A helical surface that mixes leucine, methionine and alanine with glutamate and arginine poses an awkward chemical problem. A binder has to cover the greasy patches while leaving each nearby charge with either a partner or access to water. The surface here belongs to an ANR family transcriptional regulator from Yersinia intermedia, and the binder was a nanobody.

The target sequence, which may be one domain of the protein: MLKPVPEPRQESRQGSYPRMAALAAMQEQKGAWSEAAALWEHCAEIARLPQNLGWARCRADFCRRKYDLLTGRISV

The starting nanobody: EVQLVESGGGVVQPGGSLRLSCAASGSTPSNNLMAWYRQAPGKQRELVALIFSSGLKFSADSVKGRFTISRVNAKDTVYLQMNSLRPEDTALYYCYMIEPLVGGFGKYWGQGTLVTVSS

This is the structural model for those sequences.
Amino acid sequence: MLKPVPEPRQESRQGSYPRMAALAAMQEQKGAWSEAAALWEHCAEIARLPQNLGWARCRADFCRRKYDLLTGRISV
Amino acid sequence: EVQLVESGGGVVQPGGSLRLSCAASGSTPSNNLMAWYRQAPGKQRELVALIFSSGLKFSADSVKGRFTISRVNAKDTVYLQMNSLRPEDTALYYCYMIEPLVGGFGKYWGQGTLVTVSS
């Protein structure tokens, strides 16, 4: 049984995910790891598509690990 | 442990205004994020607005231009000024905080404050 393909454009028009993900990516590019991790975590909270959820969680984890490494944890 | 207490909800006519507040208690670092979410009956919870202690903020398209998030100098209290309210803004509004911890982030939810917009 194959699900009909939902069109992401409708969800993007209504949701905050694309704008918040762009903001999260911008903070990540700046090296603002704490802000980036929190924003990606919020992206995961609002994601409607499985691909977006998976991506947001992956980026949140990456940014959180960067924050931990750079702010007080020696490589664990 | 951080506790979040919302207030300011109520019943208001369309076009009216309300100001929600959320006070954090407990130890909070200066580098936290606070947000408002809302959940209408039968719908998924959605982000309304967020603000970092740094002043970086974000608002959902559905409320842009009508709602303004702000923080006071203590940085433990956040406000949501809601103007030009519409019936579709009726929801339970939750305060949310995420703060840095060793190895991760603490995430905290308030109990919610009800906003009803009805004619």
């Amino acid at each position: 049984m194959l699900k009909p393909v939902p069109e992401p454009r409708q969800e993007s028009r209504q949701g905050s995910y694309p704008r918040m993900a762009a903001l999260a990516a911008m903070q990540e590019q700046k090296g603002a790891w704490s802000e980036a991790a929190a924003l990606w975590e919020h992206c995961a909270e609002i994601a409607r598509l499985p691909q977006n959820l998976g991506w947001a969680r992956c980026r949140a984890d990456f940014c959180r690990r960067k924050y931990d490494l750079l702010t007080g944890r020696i490589s664990v | 442990e951080v506790q979040l207490v919302e207030s300011g909800g109520g019943v208001v006519q369309p076009g009216g205004s309300l100001r929600l507040s959320c006070a954090a208690s407990g130890s909070t670092p200066s580098n936290n994020l606070m947000a408002w979410y809302r959940q209408a009956p039968g719908k998924q919870r959605e982000l309304v607005a967020l603000i970092f202690s740094s002043g970086l903020k974000f608002s959902a398209d559905s409320v842009k231009g009508r709602f303004t998030i702000s923080r006071v100098n203590a940085k433990d209290t956040v406000y949501l000024q809601m103007n030009s309210l519409r019936p579709e803004d009726t929801a339970l509004y939750y305060c949310y905080m995420i703060e840095p911890l060793v190895g991760g982030f603490g995430k905290y939810w308030g109990q919610g404050t009800l906003v009803t917009v009805s004619s």

Residues are numbered sequentially along each chain, without an antibody numbering scheme. Every structure and outcome below comes from a computed assessment of the interface, and none was measured.

## Design 1: Lys57→Ser

Lys57, in the binder's CDR2 loop, had no consistent contact with the target. Lys57→Ser was compared with the starting design, and its predicted binding was about the same. Serine found no partner either, which suggests that this side chain contributed little. The edit was not kept.

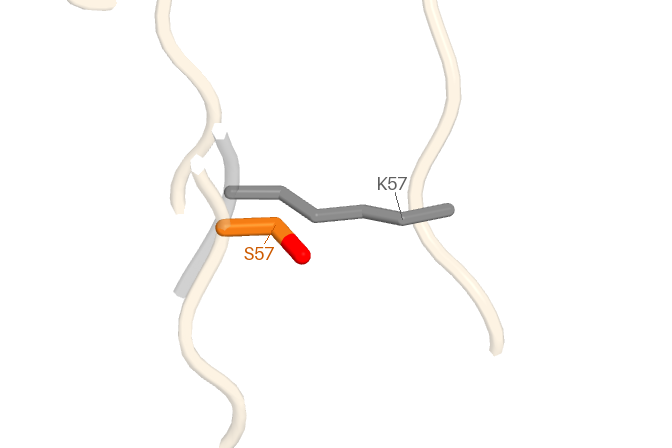
Lys57→Ser, with the old side chain gray and the new one orange; target residues, blue in the close-ups, are too distant to be drawn here. Each close-up shows one of several predicted models, with close polar atoms joined by dashes; only those that persist from model to model count as bonds in the text.

## Design 2: Leu101→His + Gly103→Arg

In the binder's CDR3, Leu101 grazed target Asp68, while Gly103 made backbone hydrogen bonds to target Arg64 and Asp68. Leu101→His + Gly103→Arg was predicted to bind less favorably than the starting design and was dropped. His101 gained a backbone hydrogen bond to target Arg73, but Arg103 held no lasting contact. Losing the glycine's bonds is a plausible cause, though the two edits cannot be separated.

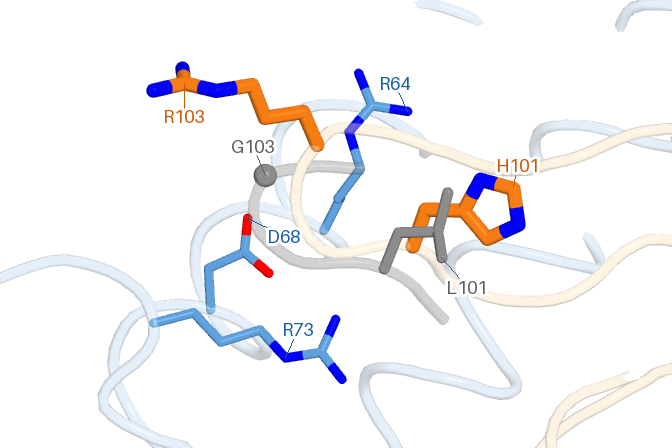
Leu101→His + Gly103→Arg, with target Arg64, Asp68 and Arg73.

## Design 3: Phe105→Thr

Phe105, also in CDR3, rested against target Ala37 and Arg64. The prediction placed Phe105→Thr below the starting design, so phenylalanine stayed. Threonine only brushed target Glu41 and Arg64, and binder Lys107 stopped packing against Glu41. A broad ring can cover both an alanine methyl and the hydrocarbon stem of an arginine, and threonine was probably too short to do so.

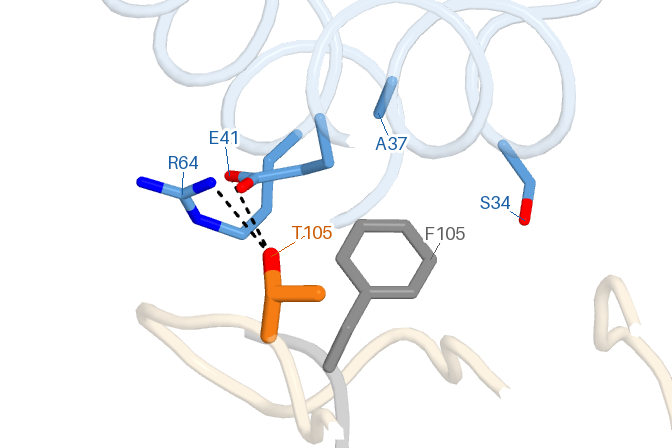
Phe105→Thr, with target Ser34, Ala37, Glu41 and Arg64.

## Design 4: Gly104→Ala

The binder's Gly104 made only glancing contact with target Arg64. With Gly104→Ala in place, predicted binding was stronger than at the start, making this the best design so far. Alanine touched Arg64 just as lightly, while binder Leu56 lost its packing on target Leu23, and binder Ile98 on target Glu41. The contacts do not explain the gain, although alanine may have steadied the loop by restricting its backbone.

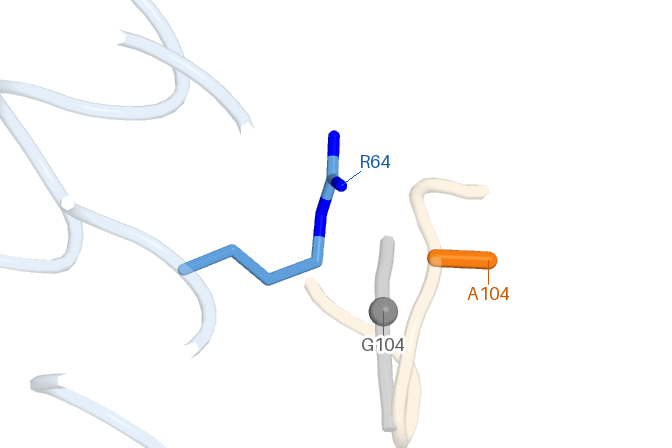
Gly104→Ala beside target Arg64.

## Design 5: Leu56→Gly + Ile98→Val + Gly103→Thr

Binder Leu56 now lay against target Gln27, Ile98 against target His42, and Gly103 made a backbone hydrogen bond to target Asp68. Set against the best design so far, Leu56→Gly + Ile98→Val + Gly103→Thr was predicted to bind far worse and was discarded. The binder could not be placed reliably, leaving no new contacts to interpret. Trimming two hydrophobic side chains while constraining a loop glycine may have removed too much support at once.

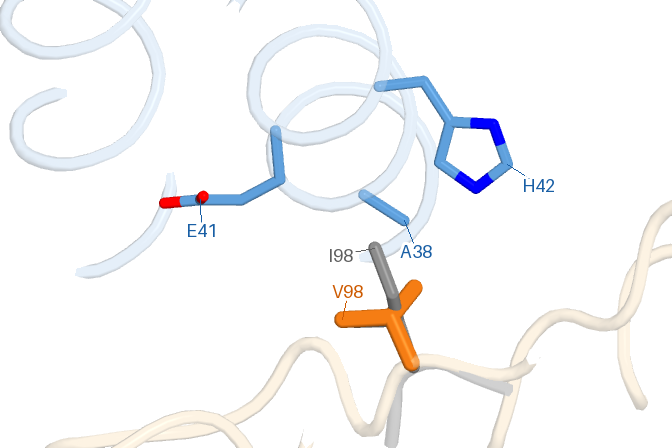
The Ile98→Val edit, with target Ala38, Glu41 and His42.

## Design 6: Phe58→Val

Phe58 in CDR2 spread across target Ser16, Arg19, Met20 and Leu23. The Phe58→Val variant was predicted to bind less favorably than the best design so far and was not kept. Valine reached only Leu23, and binder Leu50 lost its packing on target Met20 and Leu39. A new salt bridge from binder Lys107 to target Glu45 evidently did not compensate. The ring's likely advantage was its reach across neighboring turns of the helix.

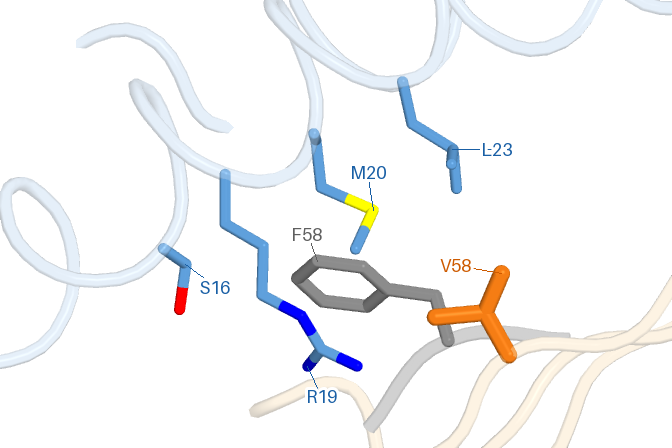
Phe58→Val, with target Ser16, Arg19, Met20 and Leu23.

## Design 7: Leu33→Ile + Phe52→Pro

Leu33 in CDR1 touched target Ala38 and His42, and Phe52 in CDR2 covered target Glu35, Ala38 and Leu39. The calculation put Leu33→Ile + Phe52→Pro far below the best design so far, and the pair was dropped. No dependable arrangement of the complex emerged. Proline removes a backbone hydrogen bond donor and isoleucine moves bulk toward the backbone, so either could have disturbed the surface facing this helix.

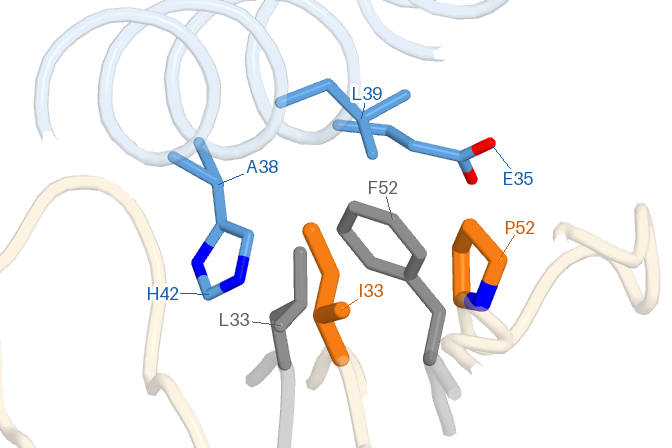
Leu33→Ile + Phe52→Pro, with target Glu35, Ala38, Leu39 and His42.

## Design 8: Pro100→Val + Phe105→Tyr

In CDR3, Pro100 skimmed target Ser34 and Arg73, while Phe105 sat against target Ala37, Glu41 and Arg64. With Pro100→Val + Phe105→Tyr, computed binding was stronger than for the best design so far, and both edits were carried forward.

Val100 packed against target Ala38 and Arg64 and made a backbone hydrogen bond to target Arg73. Tyr105 kept the ring's contacts, added target Ala60, and hydrogen-bonded to the backbone of Ala37 and Ala60. Replacing proline may have let the loop settle closer, but this comparison cannot divide the credit.

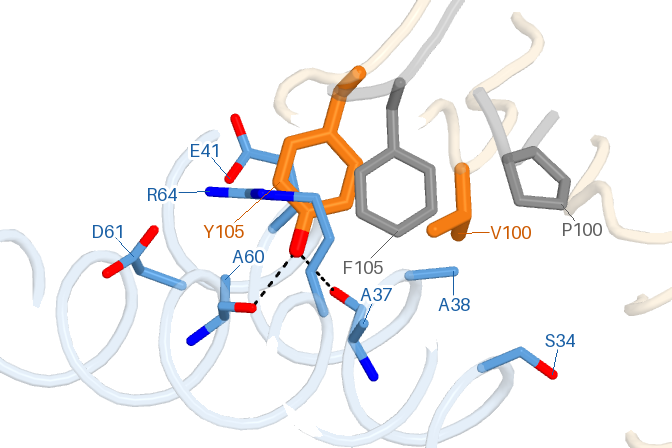
Pro100→Val + Phe105→Tyr, with target residues including Ala37, Ala38, Ala60 and Arg64.

## Design 9: Phe58→Tyr

Binder Phe58 still spanned target Ser16, Arg19, Met20 and Leu23. Phe58→Tyr was weighed against the best design so far, and its predicted binding was worse, so it was set aside. Tyrosine kept only Arg19 and Met20, and binder Ser59 lost its backbone hydrogen bond to Arg19. Accommodating the hydroxyl probably displaced the ring. Taken with the valine result, this suggests a patch closely matched to phenylalanine.

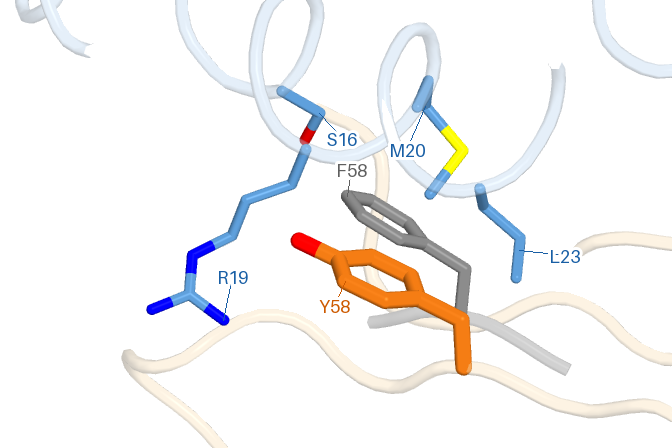
Phe58→Tyr, with target Ser16, Arg19, Met20 and Leu23.

## Design 10: Asn31→His + Phe52→Val + Tyr105→Phe

Asn31 in CDR1 hydrogen-bonded to target Tyr67, and binder Phe52 touched target Ser34, Glu35 and Ala38. Binder Tyr105 lay among target Ala37, Glu41, Ala60 and Arg64, bonding to the alanines' backbone. As modelled, Asn31→His + Phe52→Val + Tyr105→Phe bound more favorably than the best design so far and replaced it.

His31 kept the bond to Tyr67 and also packed against it. Val52 touched target Glu35 and Leu39, and binder Ser54 gained a backbone hydrogen bond to Glu35, perhaps because valine left more room. Phe105 retained the tyrosine's packing, so the hydroxyl's bonds appear dispensable in this setting. No single edit can be credited.

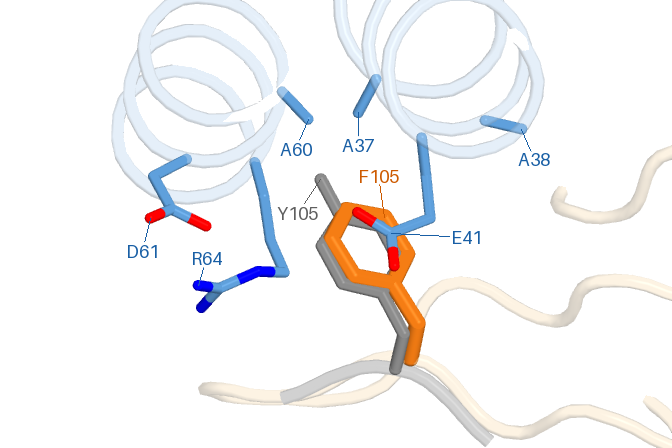
The Tyr105→Phe edit, with target residues including Ala37, Glu41, Ala60 and Arg64.

## Design 11: Leu56→Ile + Phe105→Gly

Binder Leu56 leaned on target Leu23 and Gln27, and Phe105 on target Ala37, Glu41, Ala60 and Arg64. The prediction ranked Leu56→Ile + Phe105→Gly far below the best design so far, and neither edit was kept. Ile56 preserved the leucine's contacts, whereas Gly105 held none, and binder Ile98 came away from target Ala38 and His42. The missing ring is the likelier cause, in line with the earlier threonine result.

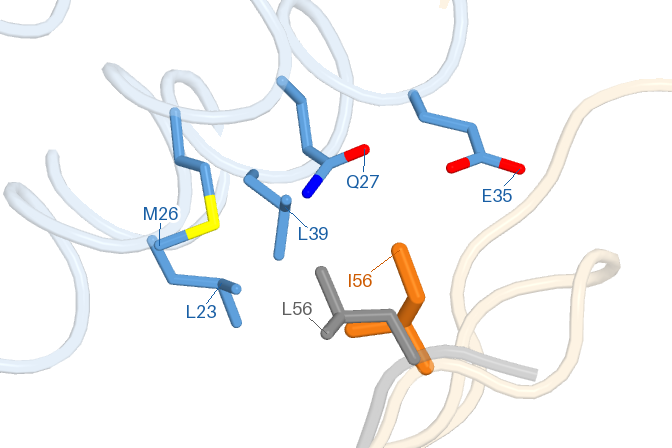
The Leu56→Ile edit, with target residues including Leu23, Met26 and Gln27.

## Design 12: Lys107→Gly

Lys107, late in CDR3, lay along target Glu41 and Glu45 and formed salt bridges with them. With Lys107→Gly, binding was predicted to be far weaker than for the best design so far, so lysine stayed. Glycine had no stable contact, the binder shifted on the target, and its Val52 and Ser54 lost contacts with target Glu35. A long, positive side chain probably anchored the binder at this acidic patch, though glycine's flexibility may also have mattered.

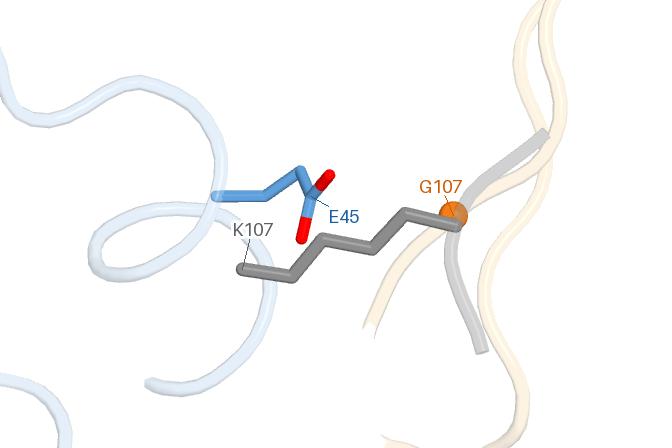
Lys107→Gly near target Glu45, with the old binder laid onto the new pose.

## Design 13: Lys57→Asn + Phe58→Leu + Ile98→Ser

Binder Lys57 grazed target Leu23, Phe58 covered its patch from target Ser16 to Leu23, and Ile98 met target Ala38, Glu41 and His42. Compared with the best design so far, Lys57→Asn + Phe58→Leu + Ile98→Ser had far worse computed binding and was discarded. Asn57 and Ser98 made no persistent contact, Leu58 missed Ser16, and binder Tyr96 lost its hold on target Glu45. Reduced hydrophobic packing at 98, and perhaps at 58, is the likely explanation.

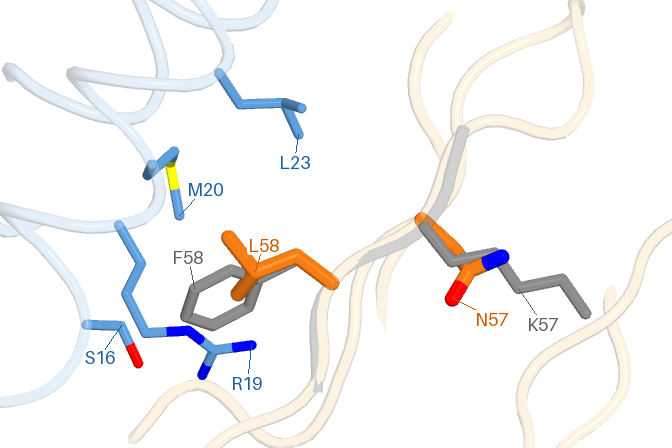
The Lys57→Asn and Phe58→Leu edits, with target Ser16, Arg19, Met20 and Leu23.

## Design 14: Ser53→Tyr

Ser53 in CDR2 hydrogen-bonded to target Glu35. The Ser53→Tyr variant was predicted to bind about as favorably as the best design so far and was not adopted. Tyrosine only brushed Glu35, while binder Ser30 gained a backbone hydrogen bond to target Ser34. The serine's bond may have been worth little, or the new one may have offset its loss.

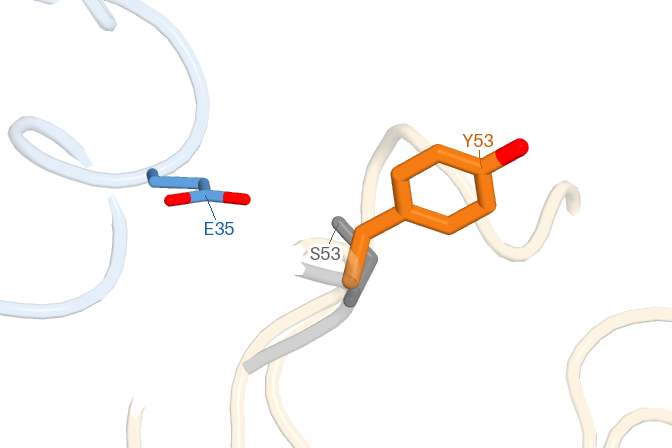
Ser53→Tyr beside target Glu35.

## Design 15: Ser53→His + Lys57→Trp

Binder Ser53 again began bonded to target Glu35, with Lys57 just reaching target Leu23. The calculation placed Ser53→His + Lys57→Trp level with the best design so far, which stayed unchanged. His53 touched Glu35 only lightly, and Trp57 made no more of Leu23 than lysine had. Both positions seem tolerant, perhaps because large side chains there can point into solvent.

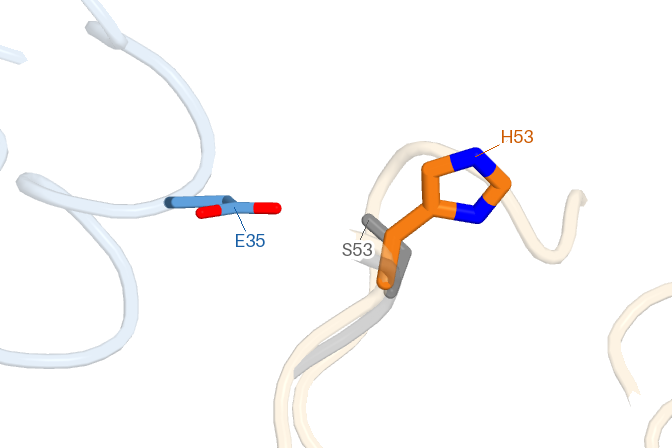
The Ser53→His edit beside target Glu35.

## Design 16: Leu33→Met + Ser59→Tyr

Binder Leu33 nestled against target Ala38, Leu39 and His42, and Ser59 made a backbone hydrogen bond to target Arg19. With Leu33→Met + Ser59→Tyr, expected binding was about the same as for the best design so far, and the pair was not carried forward. Tyr59 kept the bond, which needs no particular side chain. Met33 touched only His42, and binder Leu50 lost contact with that histidine. The contacts do not explain why these losses had no evident cost.

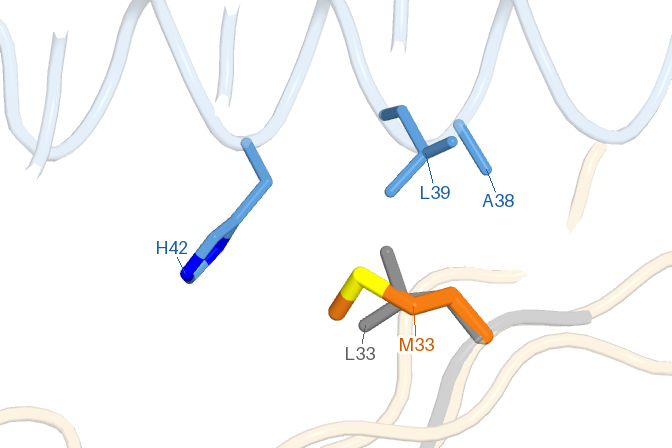
The Leu33→Met edit, with target Ala38, Leu39 and His42.

## Design 17: Gly103→Trp + Phe105→Arg

Binder Gly103 made backbone hydrogen bonds to target Arg64 and Asp68, and Phe105 occupied its site among target Ala37, Glu41, Ala60 and Arg64. Judged against the best design so far, Gly103→Trp + Phe105→Arg was predicted to bind far worse and was dropped. Trp103 leaned on target Arg73 but lost the backbone bonds. Arg105 packed only against Arg64, bringing like charges together. Repulsion, lost packing and lost hydrogen bonds could all have contributed.

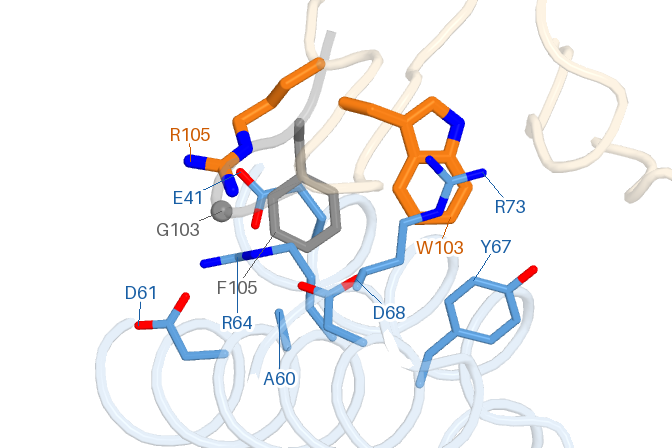
Gly103→Trp + Phe105→Arg, with target residues including Glu41, Arg64, Asp68 and Arg73.

## Design 18: Ile98→Val

Ile98 in CDR3 packed against target Ala38, Glu41 and His42. The prediction put Ile98→Val, this time on its own, below the best design so far, so isoleucine stayed. Valine no longer reached His42, and binder Lys107 lost its salt bridge to target Glu45, although binder Tyr37 gained packing on target His42 and Ile46. Isoleucine's extra carbon probably helped to seat this part of the loop.

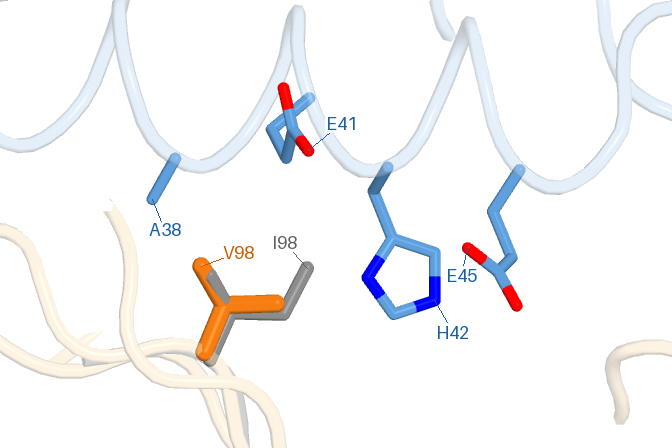
Ile98→Val, with target Ala38, Glu41, His42 and Glu45.

## What the predictions favor

The best design overall was design 10: EVQLVESGGGVVQPGGSLRLSCAASGSTPSHNLMAWYRQAPGKQRELVALIVSSGLKFSADSVKGRFTISRVNAKDTVYLQMNSLRPEDTALYYCYMIEVLVGAFGKYWGQGTLVTVSS

It differed from the start by Asn31→His + Phe52→Val + Pro100→Val + Gly104→Ala. Its predicted binding was far better, and its interface was modelled with confidence.

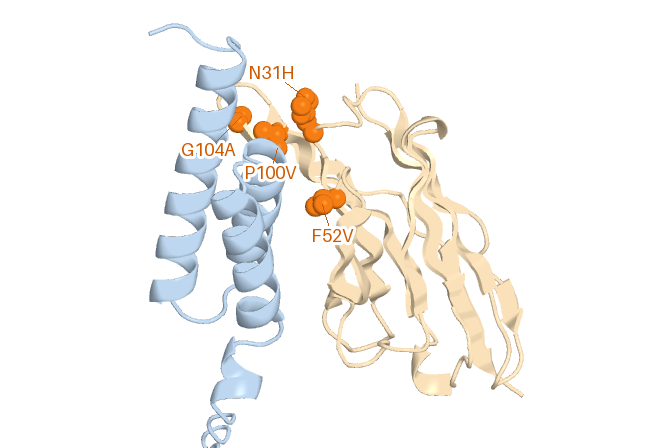
The final complex, with the target pale blue, the binder pale orange and the side chains that differ from the start as orange spheres.

The predictions favor closely fitted hydrophobic side chains on the binder: phenylalanine at 58 across target Ser16, Arg19, Met20 and Leu23, isoleucine at 98 reaching target His42, and an aromatic ring at 105 between target Ala37 and Arg64. They also favor partners for the target's charges, with binder Lys107 bridging target Glu41 and Glu45, and the backbone of binder Gly103 meeting target Arg64 and Asp68. Every design that replaced this glycine fared worse, though each carried other edits too.

Alanine at binder position 104 was favored over glycine on its own, while His31, Val52 and Val100 were favored as parts of combinations. Binder positions 53 and 57 look free to vary. The changes to avoid are shrinking the side chains at 58, 98, 105 or 107 and adding a hydroxyl at 58. On the less direct evidence of combined edits, so are a proline at 52 and a positive charge at 105, next to the target's Arg64.